# Reading a nanobody interface, side chain by side chain

The target, a lipoate--protein ligase from a Candidatus Bathyarchaeota archaeon: MERSADYKASGGKLVRIRLTEEAGHIRSVRITGDFFLIPEESVGKLEKMLEDTPLREQEIRLLVNRFYSATQAQGAGVTPDDFVKALLATREV

The starting nanobody: QVQLVESGGGLVQAGGSLRLSCGASGTTVSDHRVGWYRQASGKQRELVASIFQDGFTLYADSVKGRFTISRDNAKNTVYLQMNSLKPEDTAVYYCKALNLDGRDAPDYWGQGTQVTVSS

Co-folded model of the target and the binder:
């Protein structure tokens, strides 16, 4: 099942999510937008870490927080909570 | 070169238990999200359980309360304890270590171990 959301972060930046879900779990995800992550390859690592994760708030929040601690990523115009909310917004038709 | 080797599969009666092992060489298991996947005949491979670098675990709803994933860093091994086995658990079980070198970097897979649960 394909799901998507365009989420406006609190700093005004766009976070665009396109994901495929199967049986309540993320199968694949692409995260784009006009935010910046440093290092820039960090977005791809977040995408990979989300694979096979239940599309539920508790699990998503734990993973996004784990991503920042594991990669030392720094966001410009986007926060960890913005990614969480963007991912959860894909559940709304 | 990274290598994952599964072991511990076999034939077991329903209600029984098995413990699968995923031994790693060429990498450290605690540096990876490691998952157990299974593929029943004629079906797509599905995630069963996952353990993250920091020890956080996830389970498929079909195995919650019956299966436990764990890691022994000294032995560089990830385990899947499978209790209360059902015929529906019959599959080839694979371990995978997530490769975060890049978006397109292939993940590391073991060769699989057969689990057969008879009624």
């Amino acid at each position: 099942m394909e799901r998507s959301a365009d989420y406006k972060a609190s700093g005004g930046k766009l976070v665009r999510i396109r994901l495929t879900e199967e049986a309540g779990h993320i199968r694949s995800v692409r995260i784009t937008g006009d935010f910046f992550l440093i290092p820039e390859e960090s977005v791809g690592k977040l995408e990979k870490m989300l694979e096979d994760t239940p599309l539920r708030e508790q699990e998503i929040r734990l993973l996004v927080n784990r991503f920042y601690s594991a990669t030392q990523a720094q966001g410009a115009g986007v926060t960890p909570d913005d990614f969480v909310k963007a991912l959860l917004a894909t559940r709304e038709v | 070169q990274v290598q994952l080797v599964e072991s511990g599969g076999g034939l077991v009666q329903a209600g029984g238990s098995l413990r699968l092992s995923c031994g790693a060489s060429g990498t450290t298991v605690s540096d990876h999200r490691v998952g157990w996947y299974r593929q029943a005949s004629g079906k797509q491979r599905e995630l069963v359980a996952s353990i993250f670098q920091d020890g956080f675990t996830l389970y498929a709803d079909s195995v919650k309360g019956r299966f436990t994933i764990s890691r022994d860093n000294a032995k560089n091994t990830v385990y899947l304890q499978m209790n209360s086995l059902k015929p529906e658990d019959t599959a080839v079980y694979y371990c995978k270590a997530l490769n975060l070198d890049g978006r397109d970097a292939p993940d590391y897979w073991g060769q699989g171990t057969q689990v057969t649960v008879s009624s």

The site centres on two helical stretches of the target, around Val43 to Met49 and Glu59 to Arg66, and the loop between them. Here the target mixes hydrophobic Met49, Leu62 and Leu63 with charged Glu47, Lys48, Asp52 and Arg66. The nanobody meets it with both its framework and its binding loops, the CDRs.

Every structure and outcome here is computed, not measured. Numbering is sequential along each chain, with no antibody scheme, and residues are the binder's unless marked as the target's. Each variant is made from the best design so far, and its replacements are kept only if it improves on that design.

## CDR2 and its CDR3 partners

How does D54S stack up against the starting design, where Asp54 rests against target Arg66 and forms a salt bridge with it? It is predicted to fall behind. No reliable pose emerges, but a short, neutral serine cannot make that salt bridge, which is the likely cost.

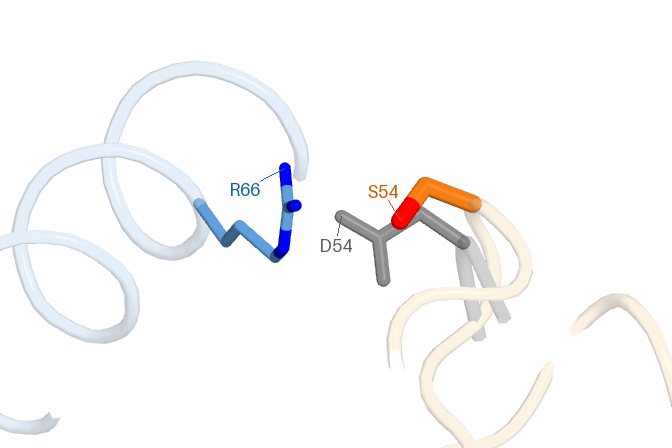
D54S beside target Arg66, with the old side chain in gray, the new one in orange and the target in blue. The close-ups each come from a single predicted structure, whose polar contacts are dashed; the text follows the consensus of the predictions, so the two can differ.

Which way does binding move with F56Y + L100Y + A105H? Phe56 lies against target Leu62, Leu100 against target Lys45 and Lys48, and the Ala105 backbone hydrogen-bonds to target Lys48. Predicted binding goes down, and the pose is uncertain. The larger side chains may crowd the interface, though none can be singled out.

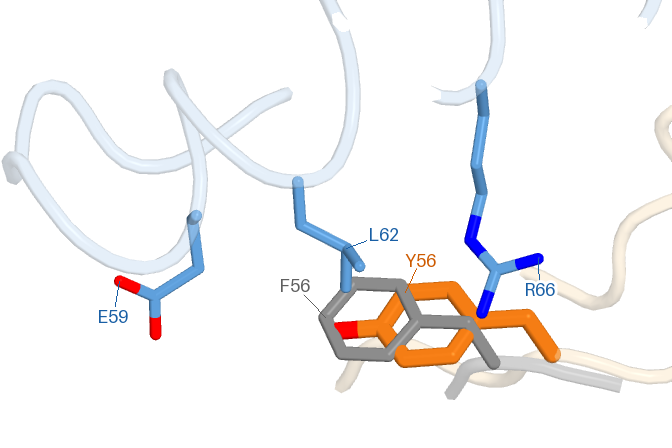
F56Y with target Glu59, Leu62 and Arg66.

F52I + L100H changes the ring touching target Leu63 and the leucine beside target Lys45 and Lys48. Which binds more tightly, this variant or the start? The prediction favors the start. The variant has no dependable pose, but either replacement could plausibly weaken hydrophobic packing.

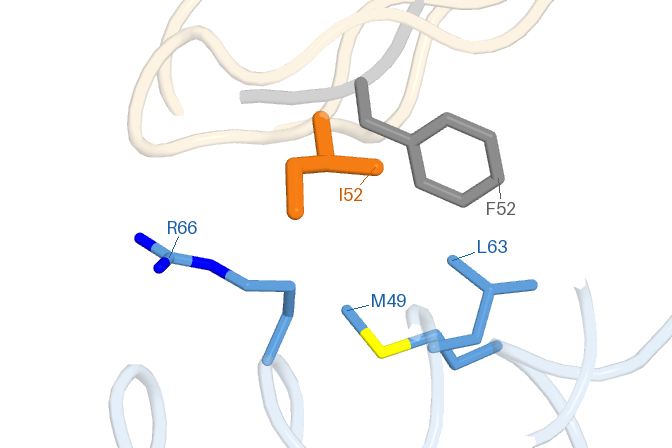
F52I with target Met49, Leu63 and Arg66.

Leu58 contacts target Glu59, Leu98 contacts target Lys48, and Arg103 lies against target Arg30 while pairing with target Glu47. Where does L58Y + L98E + R103N stand against the start? Behind it in predicted binding, with its placement unresolved. Losing the arginine's salt bridge is one possible cause among several.

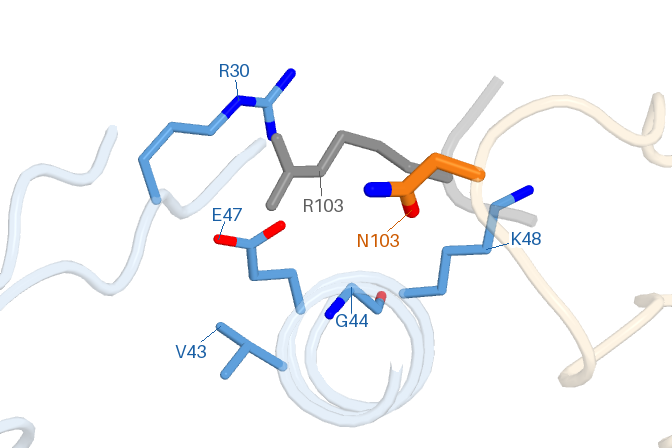
R103N with target Arg30, Glu47 and Lys48.

F52V + D54W + R103Q alters the residues meeting target Leu63, Arg66 and Glu47, respectively. Does binding rise or fall? It is predicted to fall steeply. With no trustworthy pose and changes in both loops, the loss cannot be assigned to any one replacement.

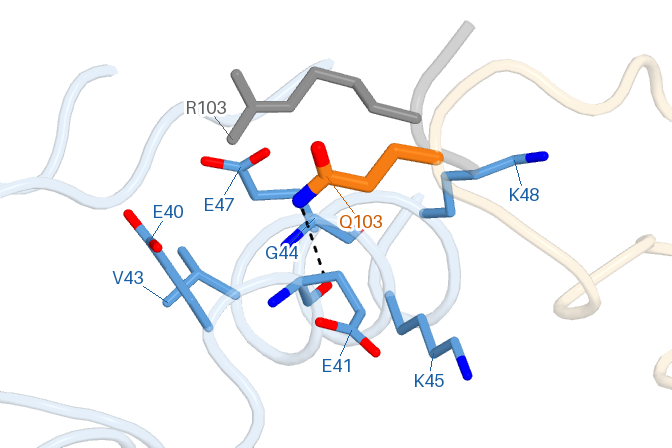
R103Q with target Gly44, Glu47 and Lys48.

D54L puts a hydrophobic side chain in place of the aspartate paired with target Arg66. Which is the tighter binder, leucine or aspartate? The aspartate design is expected to be. The variant's position is unclear, but leucine probably gives up the charge pair without adding enough packing to compensate.

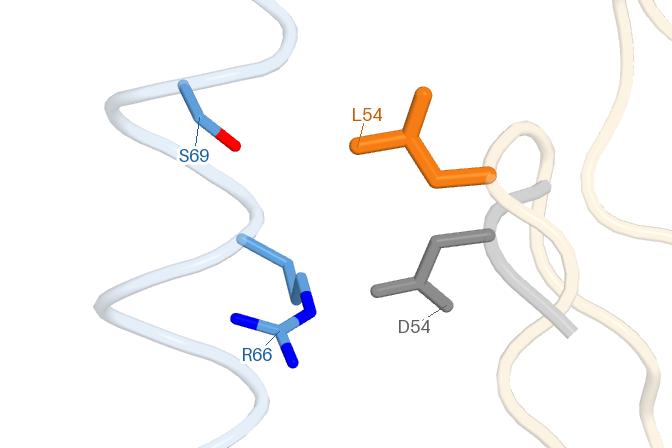
D54L with target Arg66 and Ser69.

How does L100Q fare against the start, whose Leu100 leans on target Lys45 and Lys48? Its computed binding is weaker. Gln100 only grazes target Lys45 and Met49, and Leu98 loses its packing against target Lys48. Lysine has a long hydrocarbon stem beneath its charge, and leucine probably suits that surface better than a polar amide does.

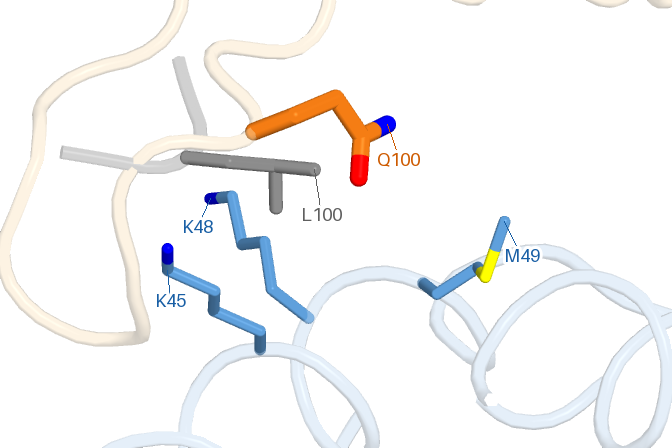
L100Q with target Lys45, Lys48 and Met49.

Where does binding go with F52P, which replaces the ring resting on target Leu63? Sharply downward in the prediction, with no settled pose. Proline removes the aromatic surface and also restricts the backbone, so both packing and the shape of CDR2 may suffer.

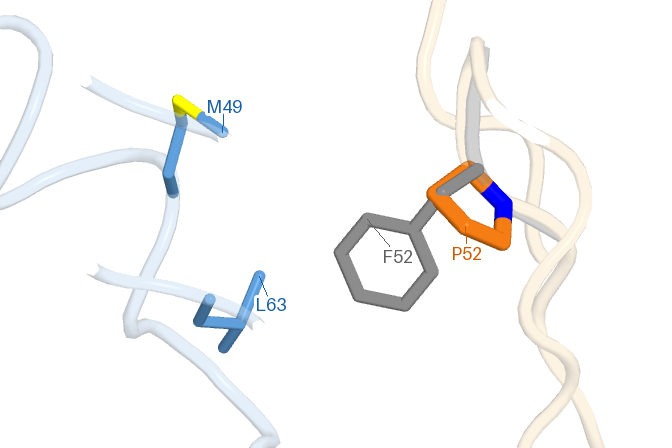
F52P laid onto the earlier design's pose, with target Met49 and Leu63.

D54W + F56Y + N99D changes the salt bridge partner of target Arg66, the ring on target Leu62, and a residue whose backbone hydrogen-bonds to target Lys48. Does the variant or the start bind more tightly? The variant is predicted to, and it becomes the best design so far.

Trp54 lies against target Met49 and Arg66, Tyr56 stays on target Leu62, and Asp99 only brushes target Lys48. Arg33 shifts its hydrogen bond from the backbone of target Met49 to that of target Asp52. Tryptophan's broad ring may span a surface that serine and leucine cannot, although this variant alone cannot apportion the credit.

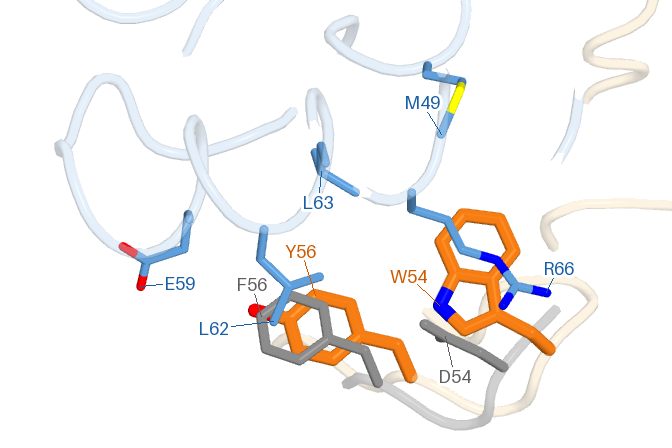
D54W + F56Y with target Met49, Leu62, Leu63 and Arg66.

## The CDR3 tip and the Arg66 patch on the target

Asp101 makes only glancing contact with target Lys45. How does D101S compare with the best design so far? It comes out ahead in predicted binding and is carried forward. Ser101 touches that lysine just as lightly, but backbone hydrogen bonds appear from Asp99 to target Lys48 and from Arg103 to target Gly44. The benefit seems indirect, perhaps because a small neutral residue lets the loop settle.

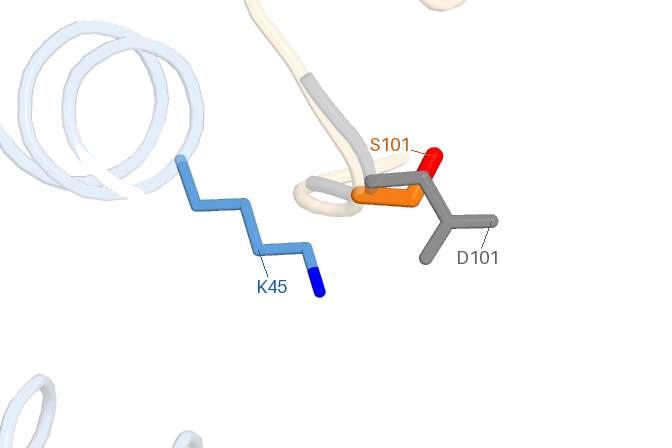
D101S beside target Lys45.

Trp54 now covers target Met49, Leu63 and Arg66. Which direction does binding take when W54D restores the aspartate? Modelled binding moves down. The salt bridge to target Arg66 returns, but the ring's packing goes and neighbouring contacts rearrange. This isolates the value of Trp54, suggesting that broad coverage of the patch outweighs the charge pair.

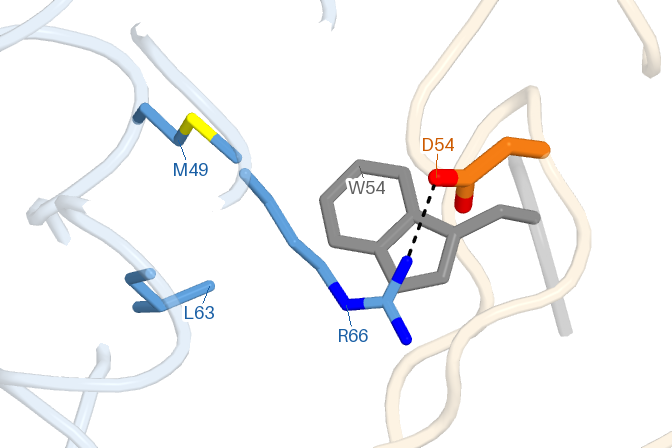
W54D with target Met49, Leu63 and Arg66.

W54D + Y56M + A105E replaces that same tryptophan, the tyrosine on target Leu62, and the alanine whose backbone bonds to target Lys48. Which holds on more tightly, this variant or the best design so far? The latter, by a wide predicted margin. The variant cannot be placed reliably. Losing Trp54 probably contributes, and the other replacements may add to the cost.

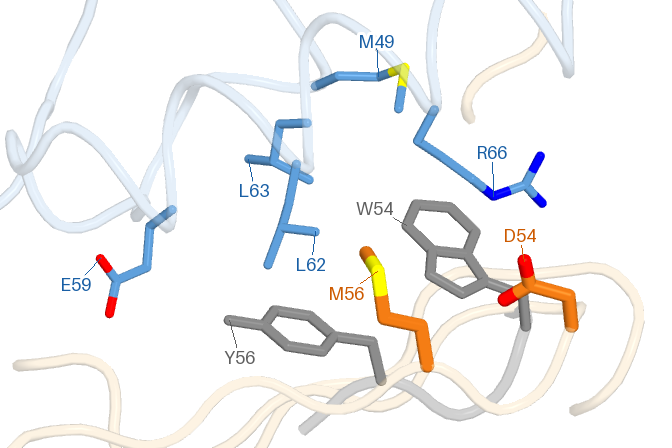
W54D + Y56M with target Met49, Leu62, Leu63 and Arg66.

## CDR3 along the target helix

Ser101 skims target Lys45, while Arg103 contacts target Arg30, Gly44 and Glu47. How does S101E + R103K measure up? It is predicted to land far behind.

Lys103 keeps the salt bridge to target Glu47 but loses the packing on target Arg30 and the backbone bond to target Gly44. Glu101 hardly reaches target Lys45, and Asp99 and Ala105 lose their backbone bonds to target Lys48. Either replacement could be unseating the loop, even with the charge at 103 preserved.

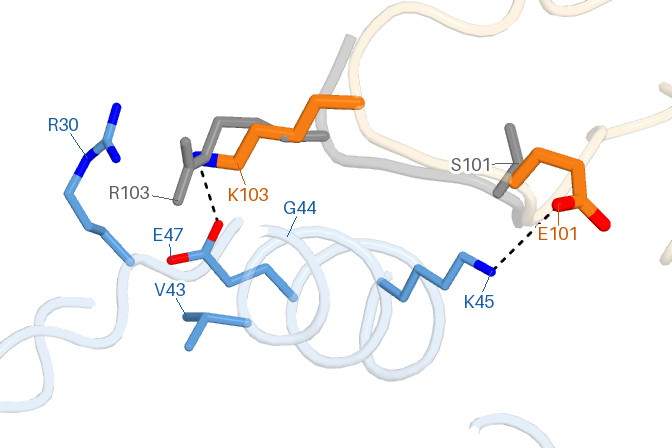
S101E + R103K with target Arg30, Gly44, Lys45 and Glu47.

Leu58 now sits on target Thr53 and Pro54, the Asp99 backbone bonds to target Lys48, and Arg103 pairs with target Glu47. Which way does L58N + D99I + R103E push binding? Far down, by the computation, and no clear pose remains. Glu103 could repel target Glu47 and Asn58 offers less hydrophobic surface, but the effects cannot be separated.

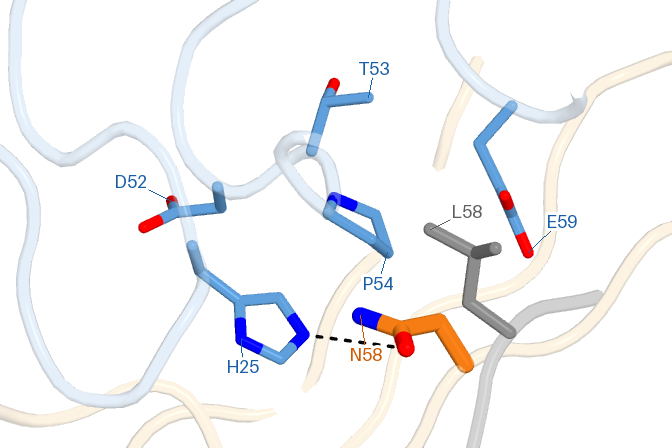
L58N with target Thr53, Pro54 and Glu59.

L100I + S101E + A105Y changes the leucine on target Lys48 and Met49, the serine near target Lys45, and the alanine bonded to target Lys48. Is the variant or its parent the tighter binder? The prediction strongly favors the parent.

Ile100 keeps the packing and Glu101 gains a salt bridge to target Lys45, yet positions 99, 103 and 105 lose their backbone hydrogen bonds to the target. A new charge pair apparently cannot make up for a poorly seated loop.

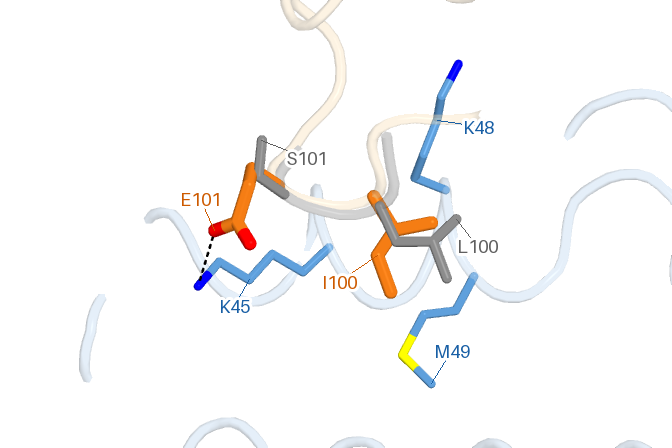
L100I + S101E with target Lys45, Lys48 and Met49.

## Around the target's connecting loop

His32 has no lasting contact with the target, and Leu98 now only brushes target Asp52. Where does H32Y + L98S stand against the best design so far? Ahead in predicted binding, so both replacements are kept. Neither new residue touches the target steadily. Tyr56 gains packing on target Leu63 while Asp99 loses its backbone bond to target Lys48, and the contacts do not clearly explain the gain.

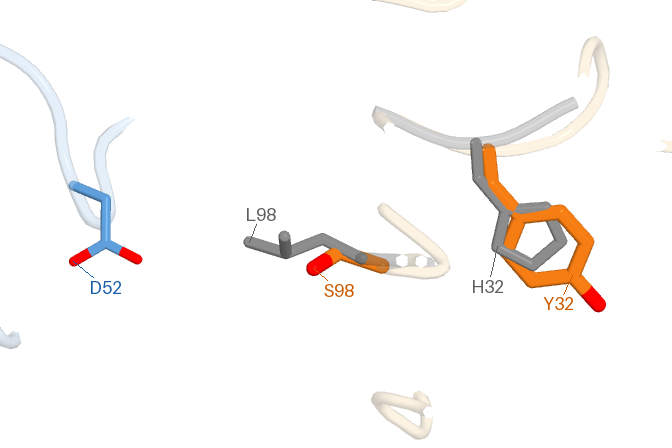
H32Y + L98S with target Asp52.

What happens to binding with L58F + G102A, given that Leu58 rests on target Thr53 and Pro54 and Gly102 skims target Gly44, Lys45 and Lys48? It is expected to drop. Phe58 packs only against target Pro54, Ala102 adds no firm contact, and Tyr56 loses target Leu63. The ring may fit less well than leucine, or alanine may restrict CDR3.

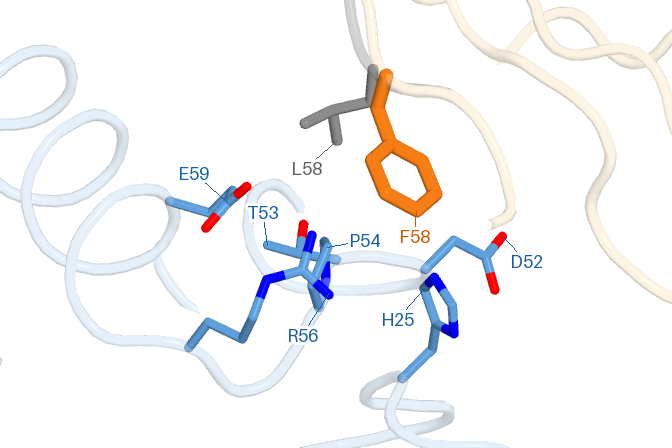
L58F with target Thr53, Pro54 and Glu59.

D31E + W54D + D99T replaces an aspartate with no steady contact, the tryptophan on target Met49, Leu63 and Arg66, and an aspartate grazing target Lys48. Which binds more tightly, the variant or the best design so far? The best design so far is predicted to. Asp54 pairs with target Arg66 and Tyr56 leans on that arginine, while Glu31 and Thr99 make no lasting contact. The missing tryptophan is the likeliest cause, since W54D also loses on its own.

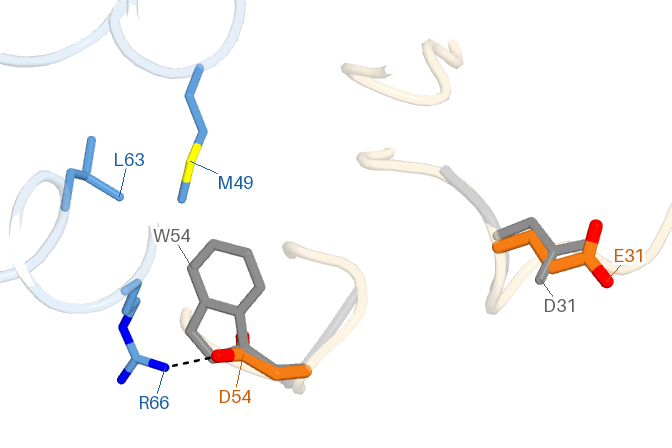
D31E + W54D with target Met49, Leu63 and Arg66.

## The whole interface

The best design overall carries H32Y + D54W + F56Y + L98S + N99D + D101S. It is predicted to bind far better than the start, with a confidently modelled interface.

Its sequence: QVQLVESGGGLVQAGGSLRLSCGASGTTVSDYRVGWYRQASGKQRELVASIFQWGYTLYADSVKGRFTISRDNAKNTVYLQMNSLKPEDTAVYYCKASDLSGRDAPDYWGQGTQVTVSS

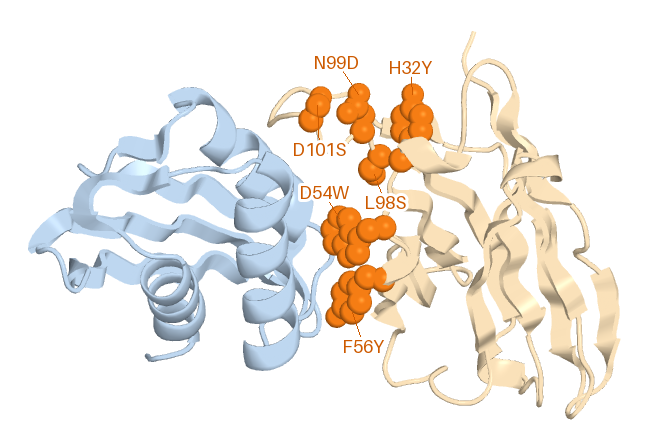
The final complex, with the target in pale blue, the binder in pale orange and side chains that differ from the start as orange spheres.

The predictions favor an aromatic CDR2 over the target's Met49, Leu62, Leu63 and Arg66. Position 54 has the clearest evidence: tryptophan beats aspartate, which beats serine and leucine. Phe52 and Tyr56 complete the patch, and Leu58 covers target Thr53 and Pro54, though positions 56 and 58 are never changed alone.

In CDR3, they favor hydrophobic Leu100 against target Lys48 and Met49, and a small, neutral Ser101. Arg103, which engages target Gly44 and Glu47, and the compact Ala105 also look worth keeping, although their replacements all come alongside others.

Polar contacts fill out the modelled interface. Arg33, Tyr37 and Lys96 surround target Asp52, Asp107 pairs with target Lys48, and Asp61 pairs with target Arg56. No variant tests these positions.

The predictions argue against proline at 52 and glutamine at 100, and less directly against an acid at 101, bulk at 105 or losing Arg103. Overall, they favor broad packing and a closely seated CDR3 backbone over an extra salt bridge gained at the expense of either.